# Fitting a nanobody to archaeal Rpo11

The nanobody covers a largely hydrophobic patch of helices and neighboring strands on the archaeal DNA-directed RNA polymerase subunit Rpo11, with charged residues along its edges.

Target sequence: MKIQVLNHDKNVLEFKMIGERHTLPQLLKTELLANSEVEFVSYKLEHPLDNDSSFILKTKKTDPKKVLIETCKDIIKDLDNFEAAVKSLK

Starting nanobody: QVQLQESGGGLVQAGGSLRLSCAVSGSISGILKMDWYRQAPGKQRELVASLILIFEPVYADSVKGRFTITRDNAKNTVYLQMNSLKPEDTAVYYCHAVGVDSYNLRTRLRYWGQGTQVTVSS

This is the structural model for those sequences.
Amino acid sequence: MKIQVLNHDKNVLEFKMIGERHTLPQLLKTELLANSEVEFVSYKLEHPLDNDSSFILKTKKTDPKKVLIETCKDIIKDLDNFEAAVKSLK
Amino acid sequence: QVQLQESGGGLVQAGGSLRLSCAVSGSISGILKMDWYRQAPGKQRELVASLILIFEPVYADSVKGRFTITRDNAKNTVYLQMNSLKPEDTAVYYCHAVGVDSYNLRTRLRYWGQGTQVTVSS
């Protein structure tokens, strides 16, 4: 999986997720929307046949790169907790 | 399935350099984090370097300034450039990946490589 930064301003991050269409980008968008620092987040495929998704992330105060990294860490942590819960049901 | 294959290990003199490679094959969608771990004889496996997406790598204190983790944007390969090697860096180095299944987002995807030996002689 590959990320291409298109623009990085103080409160705006634009990036492309190479090889990611709607599944991971939709998860990431949903998790970003739950963060109170996120003012706006959206993604699209520039062309219907593209295998890449383009993101725009706008934050209130915090560097959007930091918000994105934090969100990825939270997704990873939630997956770890889910696996532990499933194992305990055995 | 994702498969990780490390290469580039070997025997090197103290002060020397090695570049480890981790080739990622299979279904590579959904990977959020790539890591290098190492395990020295008689020690527990420890994190050496970590890269979430492509941003701000994190390093163990013992390797800061000497090791660099990078990802090749054109290839599905993660690298660990190891400079100024010390005998204390002798270990088996493992590539590690964390992600989600692109078709089932509740499925955790953790993958380990088989490891590559790095031996630094004094």
């Amino acid at each position: 999986m590959k990320i291409q930064v298109l623009n990085h301003d103080k409160n705006v991050l634009e990036f492309k997720m190479i090889g990611e269409r709607h599944t991971l980008p939709q998860l990431l968008k949903t998790e970003l929307l739950a963060n109170s620092e996120v003012e706006f987040v959206s993604y699209k495929l520039e062309h219907p046949l593209d295998n890449d998704s383009s993101f725009i992330l706008k934050t209130k105060k915090t560097d959007p790169k930091k918000v994105l990294i934090e969100t990825c860490k939270d997704i990873i942590k939630d997956l770890d907790n889910f696996e532990a819960a499933v194992k305990s049901l055995k | 399935q994702v498969q990780l294959q490390e290469s580039g290990g070997g025997l090197v003199q103290a002060g020397g350099s090695l570049r480890l490679s981790c080739a990622v094959s299979g279904s590579i969608s959904g990977i959020l984090k790539m890591d290098w771990y190492r395990q020295a004889p008689g020690k527990q496996r420890e994190l050496v370097a970590s890269l979430i997406l492509i941003f701000e790598p994190v390093y163990a204190d013992s390797v800061k300034g000497r090791f660099t983790i990078t990802r090749d944007n054109a290839k599905n390969t993660v690298y660990l450039q190891m400079n100024s090697l010390k005998p204390e860096d002798t270990a088996v180095y493992y590539c590690h990946a964390v992600g989600v299944d692109s078709y089932n987002l509740r499925t955790r995807l953790r993958y380990w490589g088989q490891g590559t030996q790095v031996t630094v002689s004094s």

Numbering is sequential along each chain, not by an antibody scheme. At the start, CDR1 reaches target Glu20, CDR2 lies between target Ile3 and Cys72, and CDR3 extends toward target Asp80 and Glu83.

All structures and outcomes here are a model's predictions, untested by experiment. Each candidate makes one or two swaps in the incumbent, the best nanobody so far.

## Candidate 1: S29Y and E56F

Q: What happens when S29Y and E56F turn two polar residues aromatic?

A: Predicted affinity is lower, so the starting design stays. Binder Ser29 hydrogen-bonds to target Glu20, and binder Glu56 forms a salt bridge with target Lys65. Losing either could matter, but the candidate cannot be placed reliably.

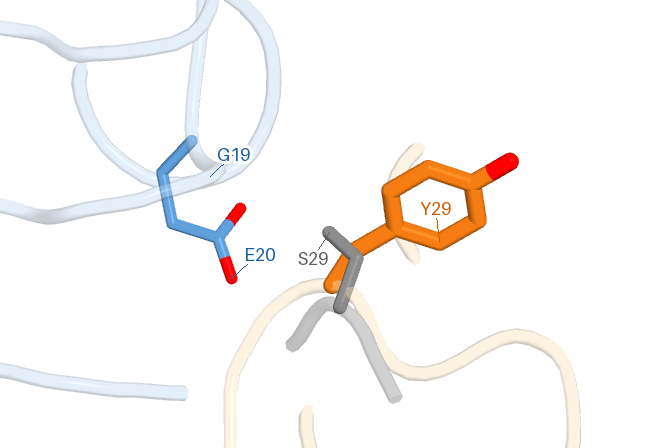
S29Y overlaid on the incumbent's pose near target Gly19 and Glu20, with the old side chain gray, the new orange and target residues blue. Each close-up shows one of several predicted models, with close polar atoms joined by dashes; only those that persist from model to model count as bonds in the text.

## Candidate 2: L53F and I54G

Q: How does CDR2 take L53F with I54G?

A: The modelled interaction gets stronger, and both swaps carry forward. Binder Phe53 keeps leucine's contacts with target Met1, Ile3 and Cys72, trades Leu68 for Met17, Ile75 and Ile76, and adds a backbone-to-backbone hydrogen bond with Ile3. Binder Gly54 gives up isoleucine's packing against target Ile3. The ring may fill the hydrophobic patch better, though this pair alone cannot assign credit.

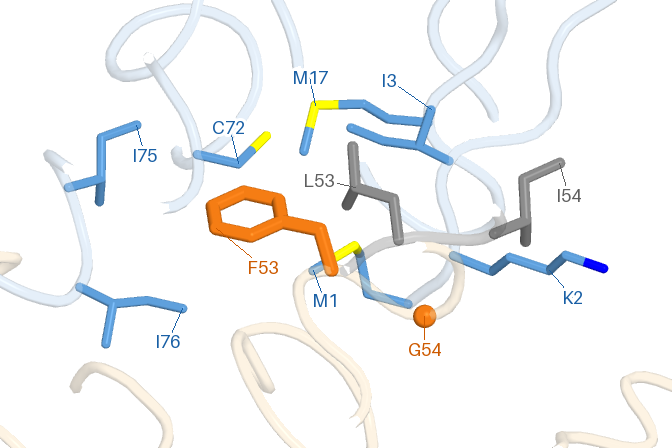
L53F and I54G among target Met1, Ile3, Met17, Cys72, Ile75 and Ile76.

## Candidate 3: G30L

Q: What does adding a side chain with G30L do in CDR1?

A: The calculation strongly disfavors it. The backbone of binder Gly30 hydrogen-bonds to target Glu20. Leucine may crowd that approach or distort the loop, but there is no dependable pose to check.

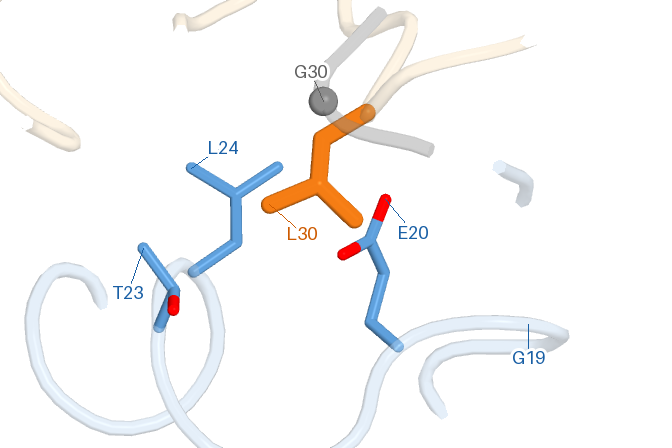
G30L overlaid on the incumbent's pose near target Glu20, Thr23 and Leu24.

## Candidate 4: P57A

Q: Does replacing a CDR2 proline, P57A, matter?

A: It outperforms the incumbent in silico and is kept. Neither residue touches the target steadily, but nearby binder Phe55 gains contact with target Cys72. Removing proline's backbone constraint perhaps lets the loop settle.

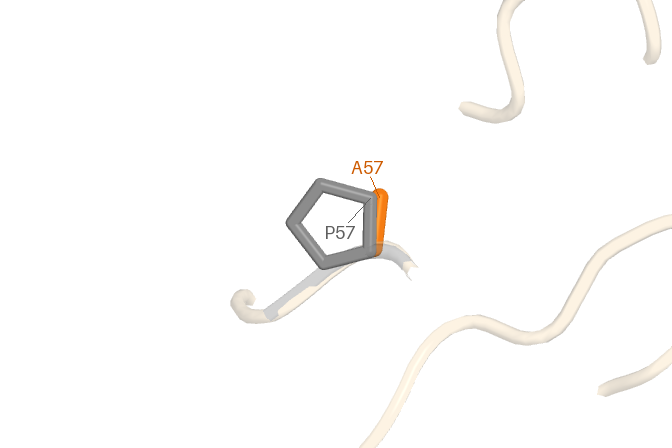
P57A, with no target residue close enough to draw.

## Candidate 5: F53L and L109I

Q: What comes of pairing F53L with L109I in CDR3?

A: Predicted affinity is much lower, and both are dropped. The pose shifts, and binder Leu53 exchanges target Met17, Ile75 and Ile76 for Leu68 and Ile69, losing the backbone bond to Ile3. Binder position 109 has no stable contact either way, so suspicion falls on F53L.

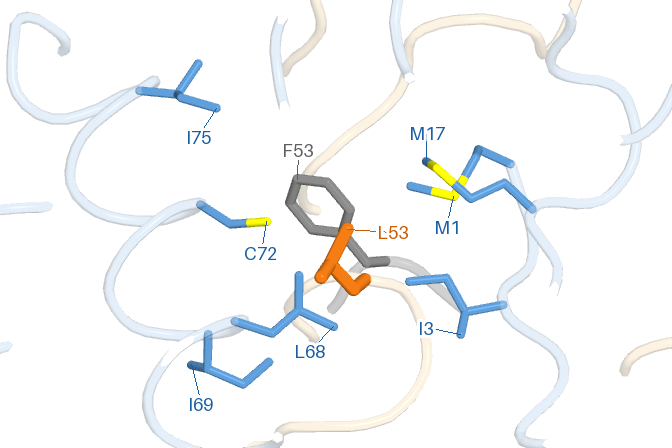
F53L among target Ile3, Met17, Leu68, Ile69 and Ile75.

## Candidate 6: E56K

Q: How does the CDR2 charge reversal E56K fare?

A: The modelled interaction gets much weaker. Both side chains rest against target Ile69, so packing does not explain it. One possibility is that lysine is repelled by nearby target Lys73.

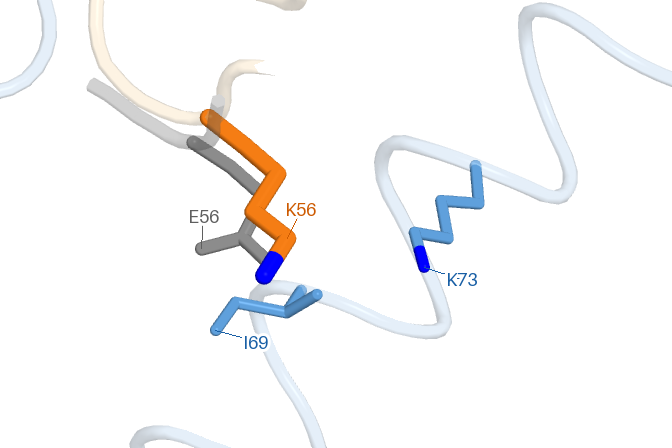
E56K beside target Ile69 and Lys73.

## Candidate 7: F53L

Q: What does F53L do by itself?

A: It underperforms badly in silico. Binder Leu53 keeps the backbone bond to target Ile3 and gains Leu68, but loses Met17, Ile75 and Ile76. Binder Ile52 and Phe55 also leave target Cys72. With the swap isolated, the ring's broader reach looks important.

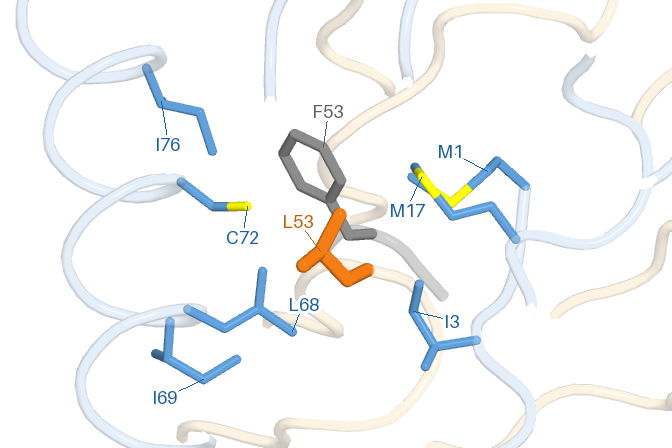
F53L with target Ile3, Met17, Leu68, Cys72 and Ile76.

## Candidate 8: I28F and I52R

Q: What if two isoleucines change together, as I28F and I52R?

A: The pair is heavily disfavored by the calculation and yields no trustworthy pose. Binder Ile28 only grazes target Met1, whereas binder Ile52 lies against target Cys72, Lys73 and Ile76. Arginine there plausibly suits neither the nonpolar surface nor the lysine, though I28F may contribute.

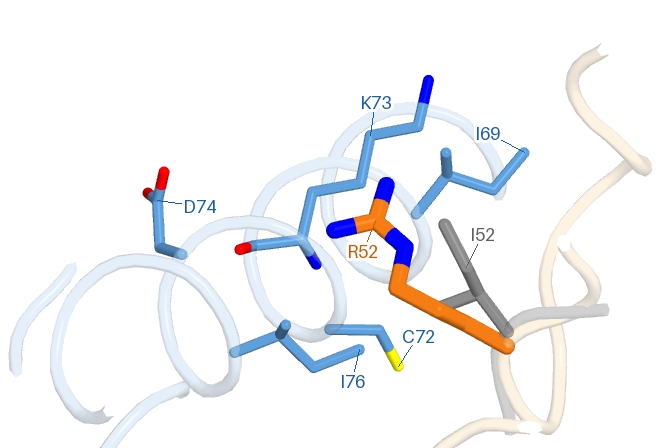
I52R overlaid on the incumbent's pose near target Cys72, Lys73 and Ile76.

## Candidate 9: F55L

Q: What follows when F55L removes a CDR2 ring?

A: Predicted affinity is about the same, and the incumbent stays. Binder Leu55 retains target Ile3, Leu68 and Ile69 while losing Cys72. A smaller hydrophobic side chain seems adequate in this background.

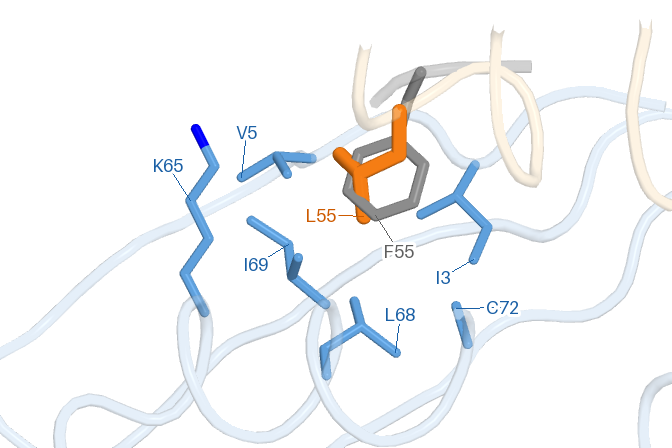
F55L near target Ile3, Leu68, Ile69 and Cys72.

## Candidate 10: F55Y

Q: And when F55Y adds a hydroxyl to that ring?

A: The calculation sees little difference, so binder Phe55 remains. Tyrosine keeps target Ile3 and Ile69 and trades Leu68 and Cys72 for Val5 and Lys65, while binder Leu105 loses target Leu27. Gains and losses may cancel.

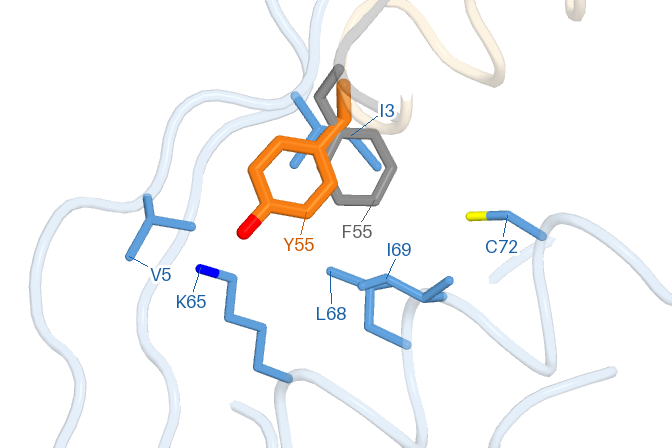
F55Y near target Ile3, Val5, Lys65 and Ile69.

## Candidate 11: R110E

Q: How does the CDR3 charge reversal R110E fare?

A: Predicted affinity is much higher, making this the new incumbent. Binder Arg110, salt-bridged to target Asp80 at the start, by now only brushes Asp80 and Glu83. Glutamate makes no steady contact, while binder Leu32 gains packing against target Ile76. These small changes do not explain so large a gain.

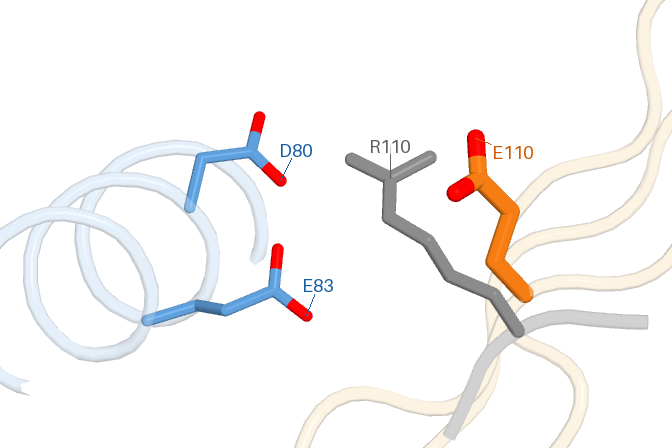
R110E near target Asp80 and Glu83.

## Candidate 12: I28Y and F55D

Q: What is the effect of I28Y with F55D?

A: The modelled interaction weakens sharply. Binder Asp55 abandons phenylalanine's packing with target Ile3, Leu68 and Ile69, and binder Phe53 loses its backbone bond. Binder position 28 merely goes from grazing target Met1 to grazing Glu20. A charge facing hydrophobic surface is the likelier cause, though it is not tested alone.

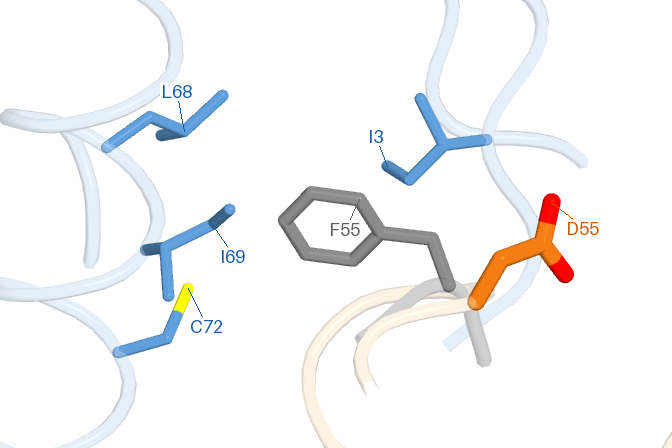
F55D near target Ile3, Leu68 and Ile69.

## Candidate 13: F53L

Q: With binder Glu110 in place, how does F53L do?

A: It underperforms by a wide margin in silico. Leucine contacts only target Met1, Leu68 and Cys72, without the backbone bond to Ile3, and binder Ile52 loses target Ile76. Leucine again appears to underfill the site.

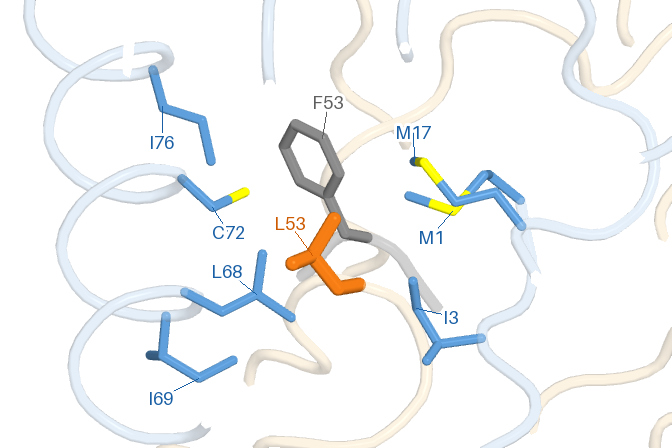
F53L amid target Met1, Ile3, Met17, Leu68 and Cys72.

## Candidate 14: R108N

Q: What does a shorter, neutral side chain, R108N, do in CDR3?

A: Predicted affinity falls steeply. Binder Asn108 still lies against target Leu79 and Glu83, but a hydrogen bond to Asp80 replaces arginine's salt bridges with Asp80 and Glu83. Charge pairing is probably what this position supplies.

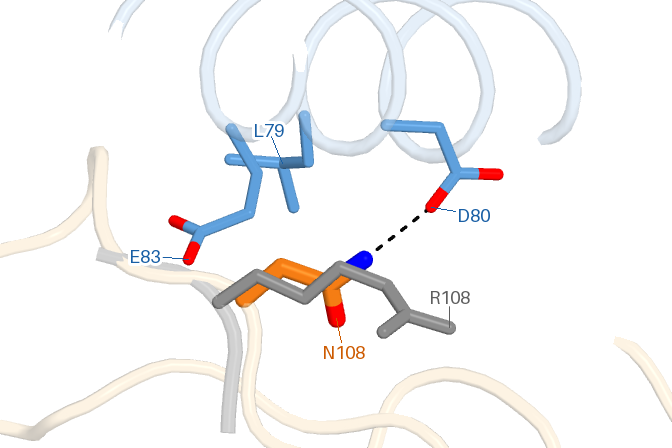
R108N beside target Leu79, Asp80 and Glu83.

## Candidate 15: F55L

Q: How does F55L behave on the present incumbent?

A: This time the calculation disfavors it. Both side chains contact target Ile3, Leu68 and Ile69, and binder Glu56 even gains a salt bridge with target Lys73. The contacts leave the decline unexplained, but tolerance for a swap apparently depends on the background.

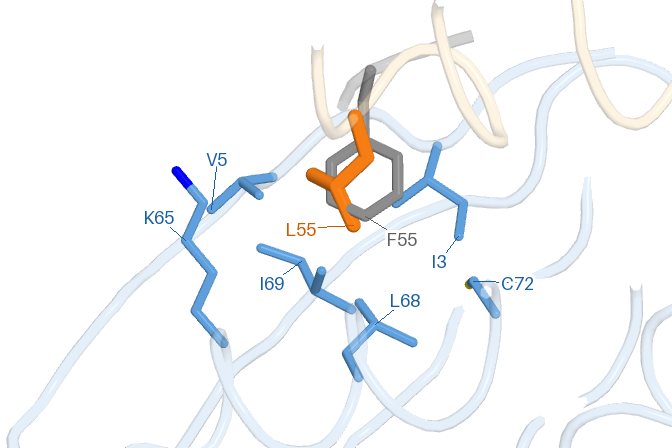
F55L beside target Ile3, Leu68 and Ile69.

## Candidate 16: I31F and F53L

Q: What if I31F adds a ring to CDR1 while F53L removes one from CDR2?

A: The modelled interaction is far weaker. Binder Ile31 skims target Met1, and phenylalanine adds only glancing contact with Glu20 and Leu24. Binder Leu53 keeps its backbone bond but loses target Met1, Met17, Ile75 and Ile76. Given its earlier results, F53L could account for the drop.

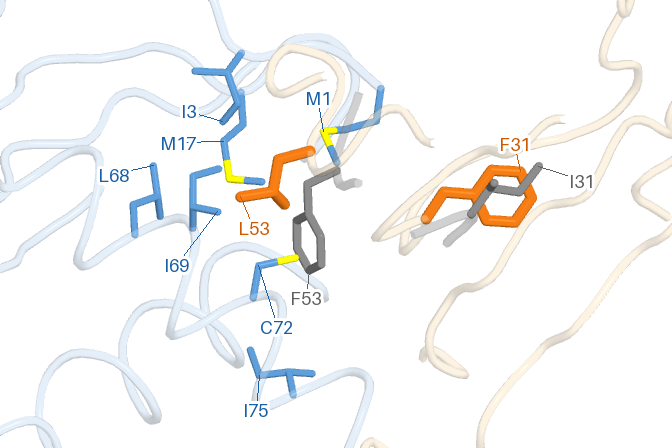
F53L and I31F with target Met1, Ile3, Met17, Cys72 and Ile75.

## What Rpo11 wants from a binder

The best design carries L53F, I54G, P57A and R110E, with a confidently modelled interface and much higher predicted affinity than the start.

Final nanobody: QVQLQESGGGLVQAGGSLRLSCAVSGSISGILKMDWYRQAPGKQRELVASLIFGFEAVYADSVKGRFTITRDNAKNTVYLQMNSLKPEDTAVYYCHAVGVDSYNLRTRLEYWGQGTQVTVSS

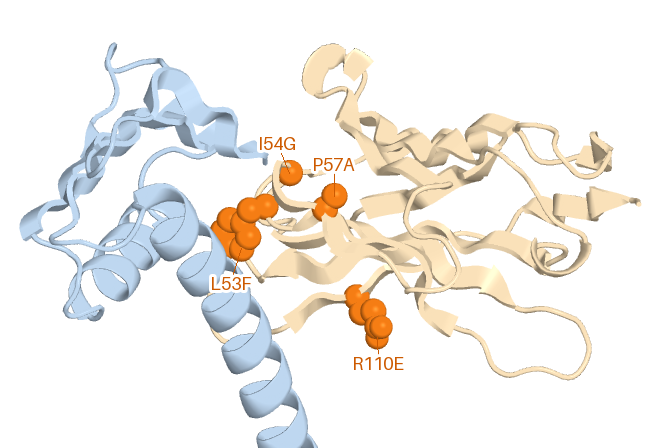
The final complex, with the target pale blue, the binder pale orange and changed side chains as orange spheres.

The predictions favor a hydrophobic CDR2 built around binder Phe53, which reaches from target Ile3 and Met17 to Ile75 and Ile76. Binder Ile52 and Phe55 flank it, and tyrosine at 55 is tolerated in the one background tried. At the edges, they favor binder Arg108 against target Asp80 and Glu83, glycine at binder position 30 beside target Glu20, and glutamate over lysine at binder position 56. Binder Ala57 and Glu110 are preferred despite lacking steady contacts.

The calculation disfavors leucine at binder positions 30 and 53, leucine at 55 in the final background, and asparagine at 108. Charges at 52 or 55 and aromatics at 29 and 56 also look risky, though that evidence comes only from paired swaps.